Scientist: The target is an Hpt domain-containing protein from Rhodobacterales: MAVMNTGGMEGDPYLIEDLRAALDMARRGDATGEAEMTERIRDLSYDMELRQAGYLVRSACGAIDAVLRGSDRGAGLAFAEHEIDKVQDMLLRASAA

The starting minibinder is: SEKEKKELLKIGIKAAKKVLEENAEVDDDEELLEKPIKAFKKKYEEEDGDEELDGMSENQILDIAIYARVLVVINPGKSDDELAKILLDMLNN

Computed backbone of the complex, before any changes:
Amino acid sequence: MAVMNTGGMEGDPYLIEDLRAALDMARRGDATGEAEMTERIRDLSYDMELRQAGYLVRSACGAIDAVLRGSDRGAGLAFAEHEIDKVQDMLLRASAA
Amino acid sequence: SEKEKKELLKIGIKAAKKVLEENAEVDDDEELLEKPIKAFKKKYEEEDGDEELDGMSENQILDIAIYARVLVVINPGKSDDELAKILLDMLNN
């Protein structure tokens, strides 16, 4: 697998920033902003070459969305943050090769 | 129907719970994500054959499995019915 991929979301320098922005929107109660951001990120995740990273991206977005729909807020936001940390670590490792 | 869809989603919730119980000490994200997805696909095919799969894309099936795992992990005190309702809302909106 190439370290940089011109067609893949793995090479998007804003992916992690956008995930953390969605998390921040969820933390401050901006439900409309959060929903729009997570929907866009999920749609892009289907194009990721690194399947496990894509699953984690969707998992993080799902946890944020679940909080909006009645899931435990503390647990859900902590779970999402942890998943985002895993995506970041995975992508940094892939880019360092 | 919506009732049948909700029962299908409960199958996904139960599959996620079973995988997490059987793999409670596994901390490998690849196995923790791939196993619930595979288990839901298998259980979905066993419980209702291919008829319900005809109405769903692979991405929808993957999202059900992924979201079911999320819901089980972050809501340990909620019933299968409660989790399936949340999951249905997530997939419809």
């Amino acid at each position: 697998m190439a370290v940089m991929n011109t067609g893949g979301m793995e090479g998007d320098p804003y992916l992690i920033e956008d995930l953390r922005a969605a998390l921040d929107m969820a933390r401050r109660g901006d439900a409309t902003g959060e929903a729009e951001m997570t929907e866009r990120i999920r749609d892009l995740s289907y194009d990721m070459e690194l399947r496990q990273a894509g699953y984690l991206v969707r998992s993080a977005c799902g946890a944020i969305d679940a909080v909006l729909r009645g899931s435990d807020r503390g647990a859900g936001l902590a779970f999402a943050e942890h998943e985002i940390d895993k995506v970041q670590d995975m992508l940094l490792r892939a880019s360092a090769a | 129907s919506e009732k049948e869809k909700k029962e299908l989603l409960k199958i996904g919730i139960k599959a996620a719970k079973k995988v997490l119980e059987e793999n409670a000490e596994v901390d490998d994200d690849e196995e923790l994500l791939e196993k619930p997805i595979k288990a839901f696909k298998k259980k979905y095919e066993e419980e209702d054959g291919d008829e319900e799969l005809d109405g769903m894309s692979e991405n929808q099936i993957l999202d059900i499995a992924i979201y079911a795992r999320v819901l089980v992990v972050i809501n340990p005190g909620k019933s299968d019915d409660e989790l399936a309702k949340i999951l249905l809302d997530m997939l419809n909106n």

All structures here, and all gains, losses and ties, are computed rather than measured.

What does V73H+I74L+D89E do to the binder?

Colleague: It ranks about level with the start, which remains the reference. On binder helix 3, H73 lies against target F79 as valine does, while L74 keeps isoleucine's partners and adds target A63. On helix 4, E89 still meets target R69. The largely preserved packing may explain the tie.

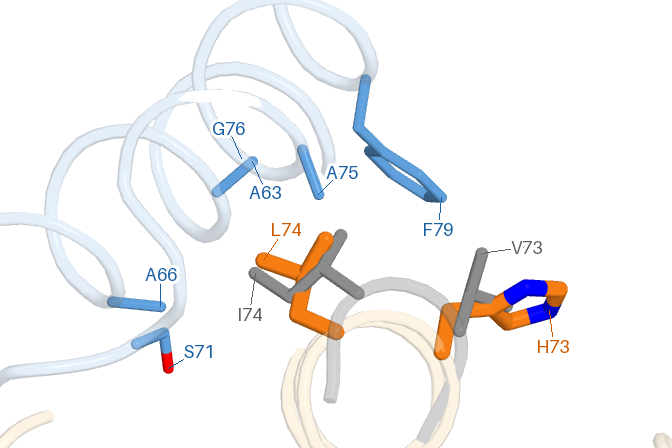
I74L and V73H near target A63 and F79, with old side chains gray, new ones orange and target residues blue. Dashes in these pictures mark polar contacts in a single prediction; the description keeps to bonds found in a majority of the models.

Scientist: What about D63K+D89E+M90L?

Colleague: That design ranks lower. D63, on binder helix 3, hydrogen-bonds to target Y46 and forms a salt bridge with target R58. Lysine does neither, and the arginine may repel it. On helix 4, L90 trades target G62 for D65, so it could share the blame.

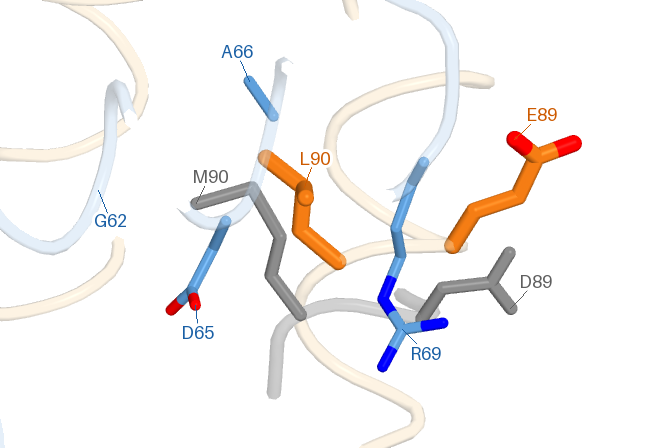
M90L and D89E beside target G62, D65, A66 and R69.

Scientist: And K43M+L62T+Y67L?

Colleague: This is a better predicted binder and becomes the reference, with all three mutations carried forward. Binder position 43, on helix 2, has no stable target contact either way. On helix 3, T62 keeps leucine's contact with target Y55, while L67 gives up tyrosine's hydrogen bond to target R42 and only grazes R58 and G62. The contacts don't explain the gain.

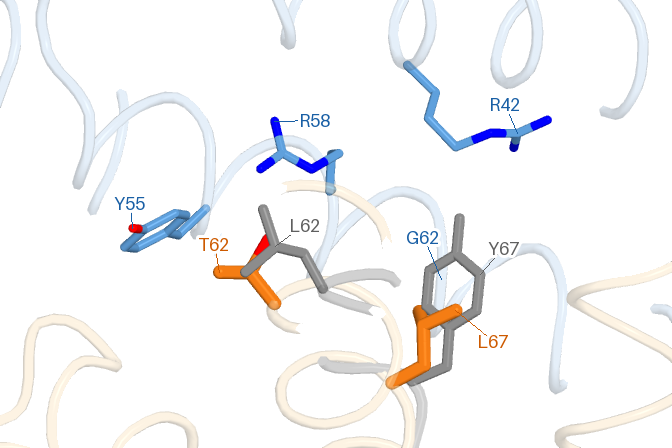
Y67L and L62T with target R42, Y55, R58 and G62.

Scientist: From there, how does L33E+E34S+N59I fare?

Colleague: The modelled interaction gets weaker. On binder helix 2, L33 rests against target Y55 and L56; glutamate swaps L56 for Q52, and its charge probably suits that nonpolar patch less well. S34 loses glutamate's salt bridge to target R51 and hydrogen bond to Q52. On helix 3, I59 still meets target Y46.

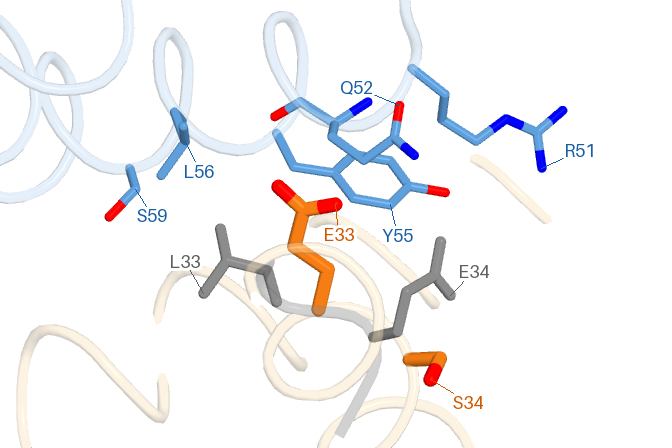
L33E and E34S near target R51, Q52, Y55 and L56.

Scientist: What happens with E34K+I66A+R69K?

Colleague: It ranks far lower. Binder K34 loses target R51 and Q52. On helix 3, A66 keeps target Y55 but no longer reaches S59, and K69 drops arginine's salt bridge to target E83. Helix 2 loses some packing too. Shrinking the central isoleucine may leave a gap, though its effect isn't isolated.

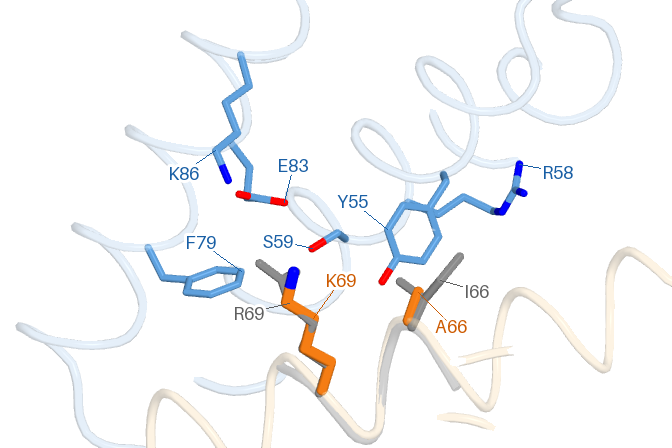
I66A and R69K facing target Y55, S59 and E83.

Scientist: And R69F+V73E+D89N?

Colleague: It is a far poorer predicted binder. The reference has salt bridges from binder R69 to target E83 and from binder D89 to target R69. The mutations remove both binder charges and put an acid where valine meets target F79. That may be the cost, but the binder can't be placed reliably, so its new contacts are unknown.

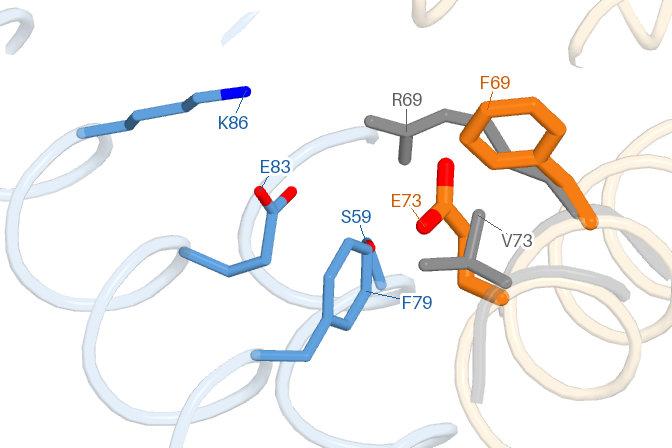
R69F and V73E with target F79, E83 and K86.

Scientist: How about N59H+V70T+I74M, all on helix 3?

Colleague: The combination is computed to be unfavorable. Binder V70 nestles among target S59, A63 and F79, whereas threonine, similar in shape but polar, keeps only A63. M74 shifts from target S71 and A75 toward A63, A66 and V67, and binder N75 loses its hydrogen bond to target S71. H59 retains target Y46, so disturbed packing at 70 and 74 seems the likelier cause.

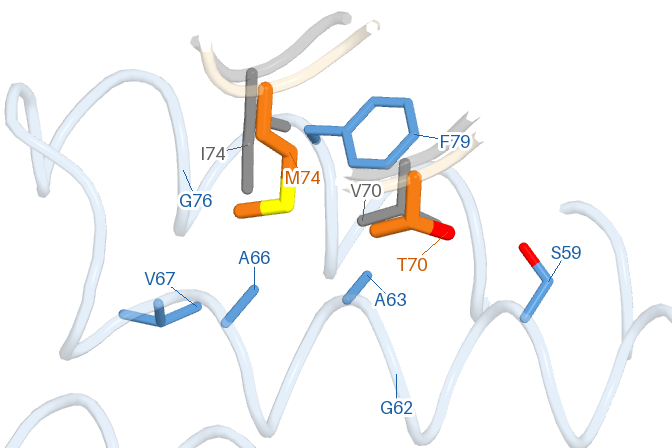
I74M and V70T among target S59, A63, V67 and F79.

Scientist: What does L67S+D89K+M90F give?

Colleague: A poorer predicted binder. Binder S67 loses leucine's marginal contacts. K89 breaks the salt bridge to target R69, replacing an opposite charge with a like one. F90 keeps target D65, A66 and R69 but misses G62, perhaps because a rigid ring can't follow the surface as methionine does.

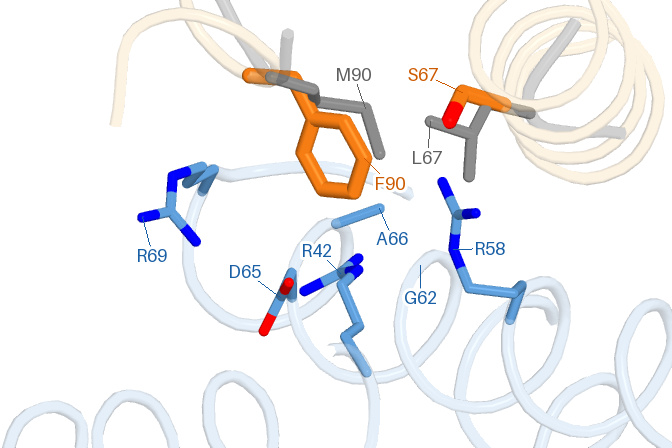
M90F and L67S near target R58, G62, A66 and R69.

Scientist: And D29L+E34G+N59H?

Colleague: This ranks lower. On binder helix 2, L29 exchanges aspartate's salt bridge to target R93 for packing against target Q52, L56 and M90. G34 loses target R51 and Q52, while H59 keeps target Y46. Binder L33 and I37 also lose packing, possibly because glycine loosens the helix.

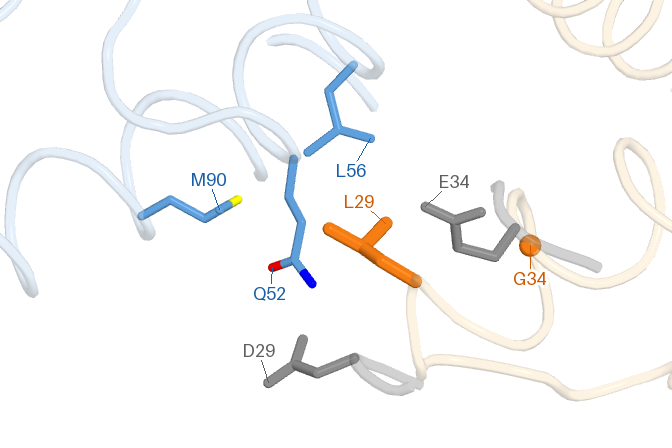
D29L and E34G near target Q52, L56 and M90, with the old binder overlaid on the new pose.

Scientist: What about D27E+L32F+V73P?

Colleague: The modelled interaction is essentially unchanged, so the reference stays. In a binder loop, E27 forms a salt bridge with target K86 that aspartate lacks. On helix 2, F32 moves from target Q52 to L56 and K86. P73 still touches target F79. The new contacts bring no evident net benefit.

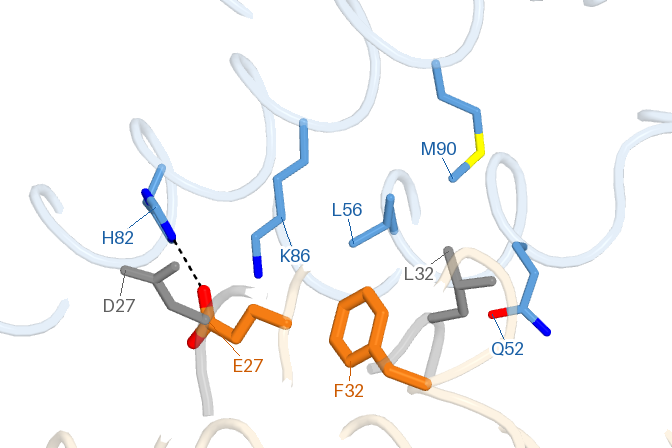
L32F and D27E beside target Q52, L56 and K86.

Scientist: How does D27E+N59L+R69K compare?

Colleague: It ranks about the same and isn't kept. Here binder E27 finds no lasting partner, and L59 retains target Y46. K69 loses the salt bridge to target E83, which suggests that bridge is dispensable, perhaps because the binder's arginine also sits near the positive target K86.

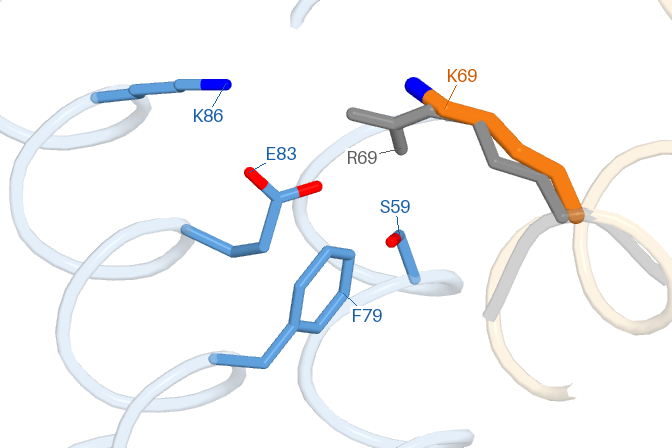
R69K with target S59, F79, E83 and K86.

Scientist: And D63T+I74A+N93T?

Colleague: The modelled interaction weakens. Binder T63 only brushes target Y46 and R58, without the hydrogen bond or salt bridge. A74 gains a backbone hydrogen bond to target D72 but loses isoleucine's packing across S71, A75, G76 and F79. The binder's terminal residue 93 has little contact to lose, so the other mutations probably matter more.

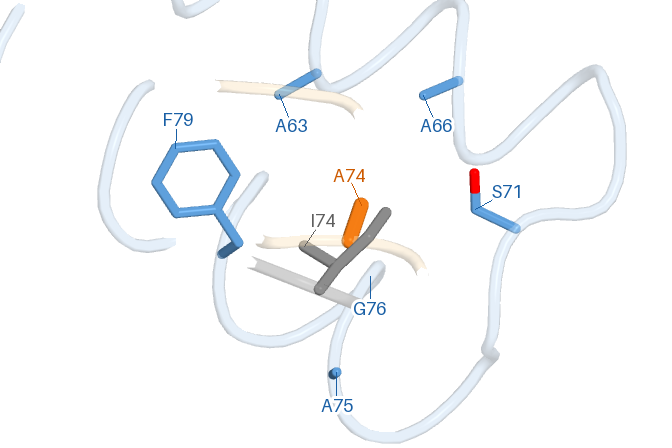
I74A opposite target S71, A75, G76 and F79.

Scientist: What comes of D27S+V73I+M90R?

Colleague: It is computed to be strongly unfavorable. Binder R90 forms a salt bridge with target D65 but abandons methionine's packing against target G62, A66 and R69, plausibly a poor exchange. S27 stays out of contact and I73 keeps target F79. Elsewhere, binder R69 loses its bridge to target E83, while binder E30 gains one to target R93.

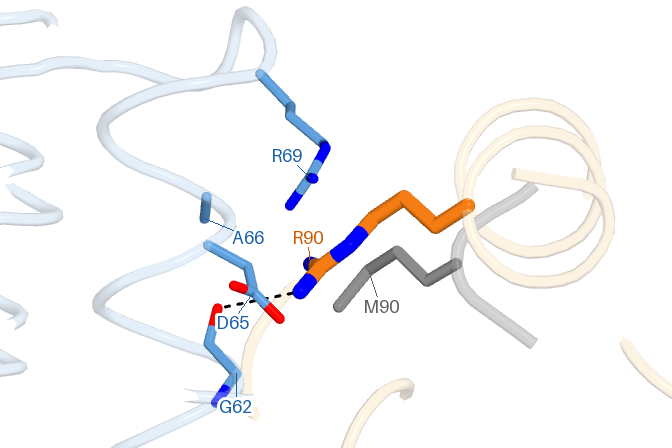
M90R beside target G62, D65, A66 and R69.

Scientist: How about L67A+I74F+N93F?

Colleague: The design ranks lower. Of isoleucine's target partners, binder F74 keeps only G76, suggesting that shape matters here more than hydrophobic bulk. A67 and F93 lose the faint contacts of the residues they replace.

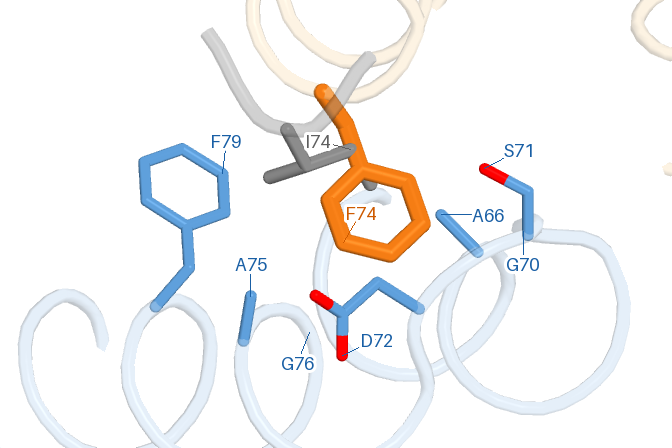
I74F near target S71, A75, G76 and F79.

Scientist: And L67Y+I74N+M90E?

Colleague: Predicted binding is far weaker. The model settles on no trustworthy arrangement, so only the old contacts can guide us. Y67 restores the starting residue, while N74 and E90 put polar groups where binder isoleucine and methionine cover the target around F79 and A66. Losing both nonpolar side chains is a plausible cause.

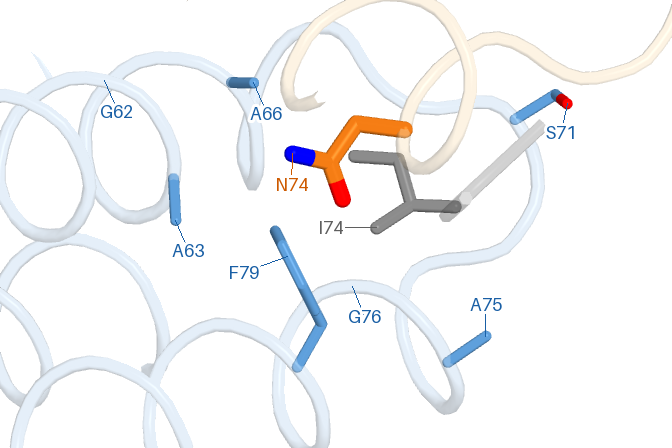
I74N with target A63, A75, G76 and F79.

Scientist: What does D63E+R69K+N75W do?

Colleague: It makes a poorer predicted binder. Binder E63 keeps its charge but pairs with target R42 instead of Y46 and R58, so length seems to matter. K69 again loses target E83. In the loop after helix 3, W75 trades a hydrogen bond to target S71 for packing against target A66, R69 and G70, and neighboring binder I74 loses some contact.

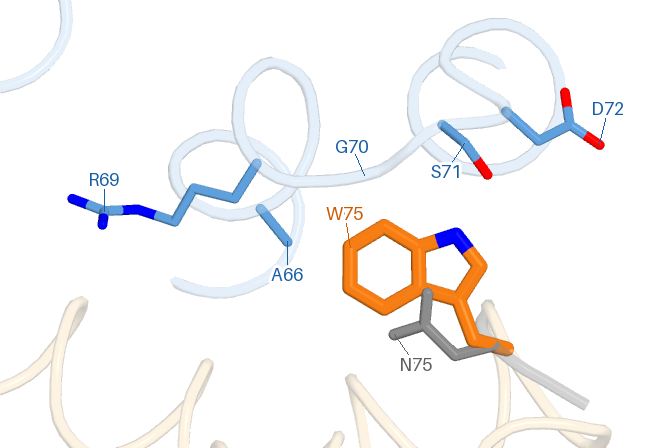
N75W near target A66, R69, G70 and S71.

Scientist: And I66V+V73E+M90F?

Colleague: This ranks far lower. Binder V66 keeps target S59 but falls short of Y55. E73 holds a charge against the ring of target F79, and F90 again misses target G62. Each could impair nonpolar packing, and their shares can't be separated.

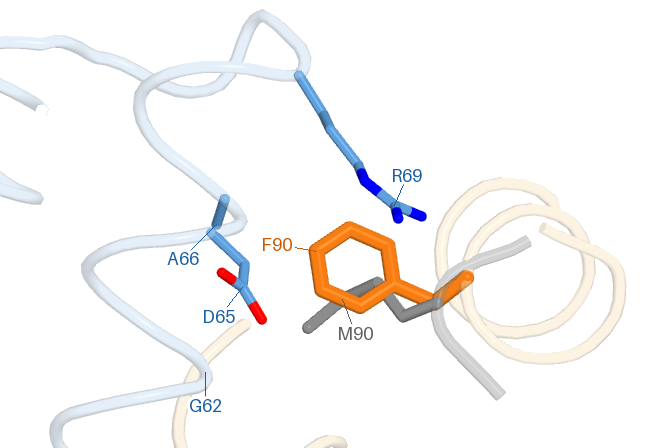
M90F against target G62, D65, A66 and R69.

Scientist: What about D29N+L32M+E34I on helix 2?

Colleague: It is computed to be roughly neutral, and the reference stands. Binder N29 loses the bridge to target R93, and M32 leaves target Q52. I34 rests against that glutamine, replacing glutamate's polar bonds to target R51 and Q52. These salt bridges therefore appear to contribute little.

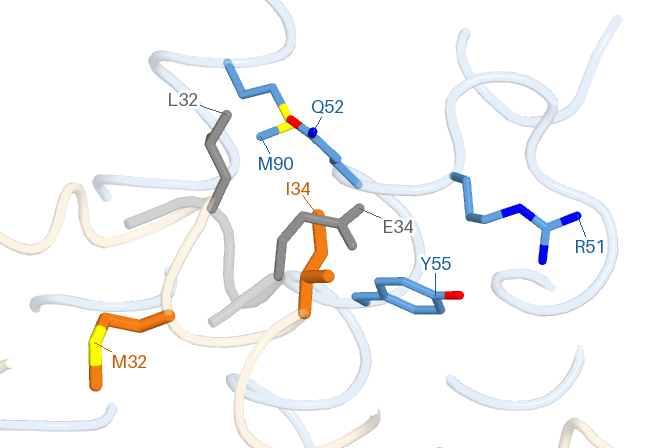
E34I and L32M near target R51, Q52 and Y55.

Scientist: How does K5E+D29L+P36I fare?

Colleague: The modelled interaction gets stronger, making this the reference. Binder L29 gives up target R93, lies against Y55 and L56, and hydrogen-bonds through its backbone to target Q52. Binder E30 takes over the bridge to target R51 from binder E34. Neither position 5, on helix 1, nor 36 has a stable target contact before or after, though replacing proline may steady helix 2. D29L also appears in a lower-ranking design, so it can't take the credit alone.

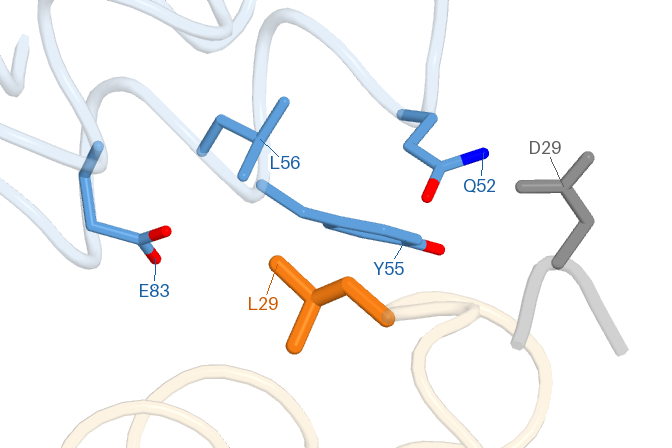
D29L near target Q52, Y55 and L56, with the old binder overlaid on the new pose.

Scientist: Which design is best overall?

Colleague: The one combining K43M+L62T+Y67L with K5E+D29L+P36I, which ranks far higher than the start and has a confidently predicted interface: SEKEEKELLKIGIKAAKKVLEENAEVDDLEELLEKIIKAFKKMYEEEDGDEELDGMSENQITDIAILARVLVVINPGKSDDELAKILLDMLNN

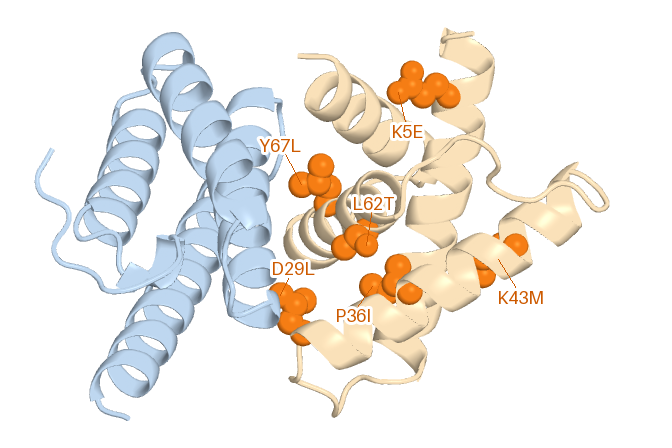
The final complex, with the target pale blue, the binder pale orange and side chains that differ from the start as orange spheres.

Scientist: What does this target want from a binder?

Colleague: The mutations come in groups, so individual preferences are inferred. The predictions favor a closely fitted nonpolar core: binder I66 against target Y55 and S59, binder V70 and isoleucine or leucine at 74 around target A63 and F79, and flexible binder M90 over target G62 and A66. Beside it, they favor a short acid at binder 63 for target Y46 and R58, and probably asparagine at 75 for target S71. In the best design, binder leucines 29 and 33 also cover target Y55.

Binder positions 34, 59 and 73 accept some variety, and lysine can replace binder R69. The predictions disfavor designs that shrink 66, make 70 polar, replace D63 or M90, put glutamate at 73, or give 74 a tiny, aromatic or polar side chain. Above all, they favor preserving the core's packing over trading it for a new salt bridge.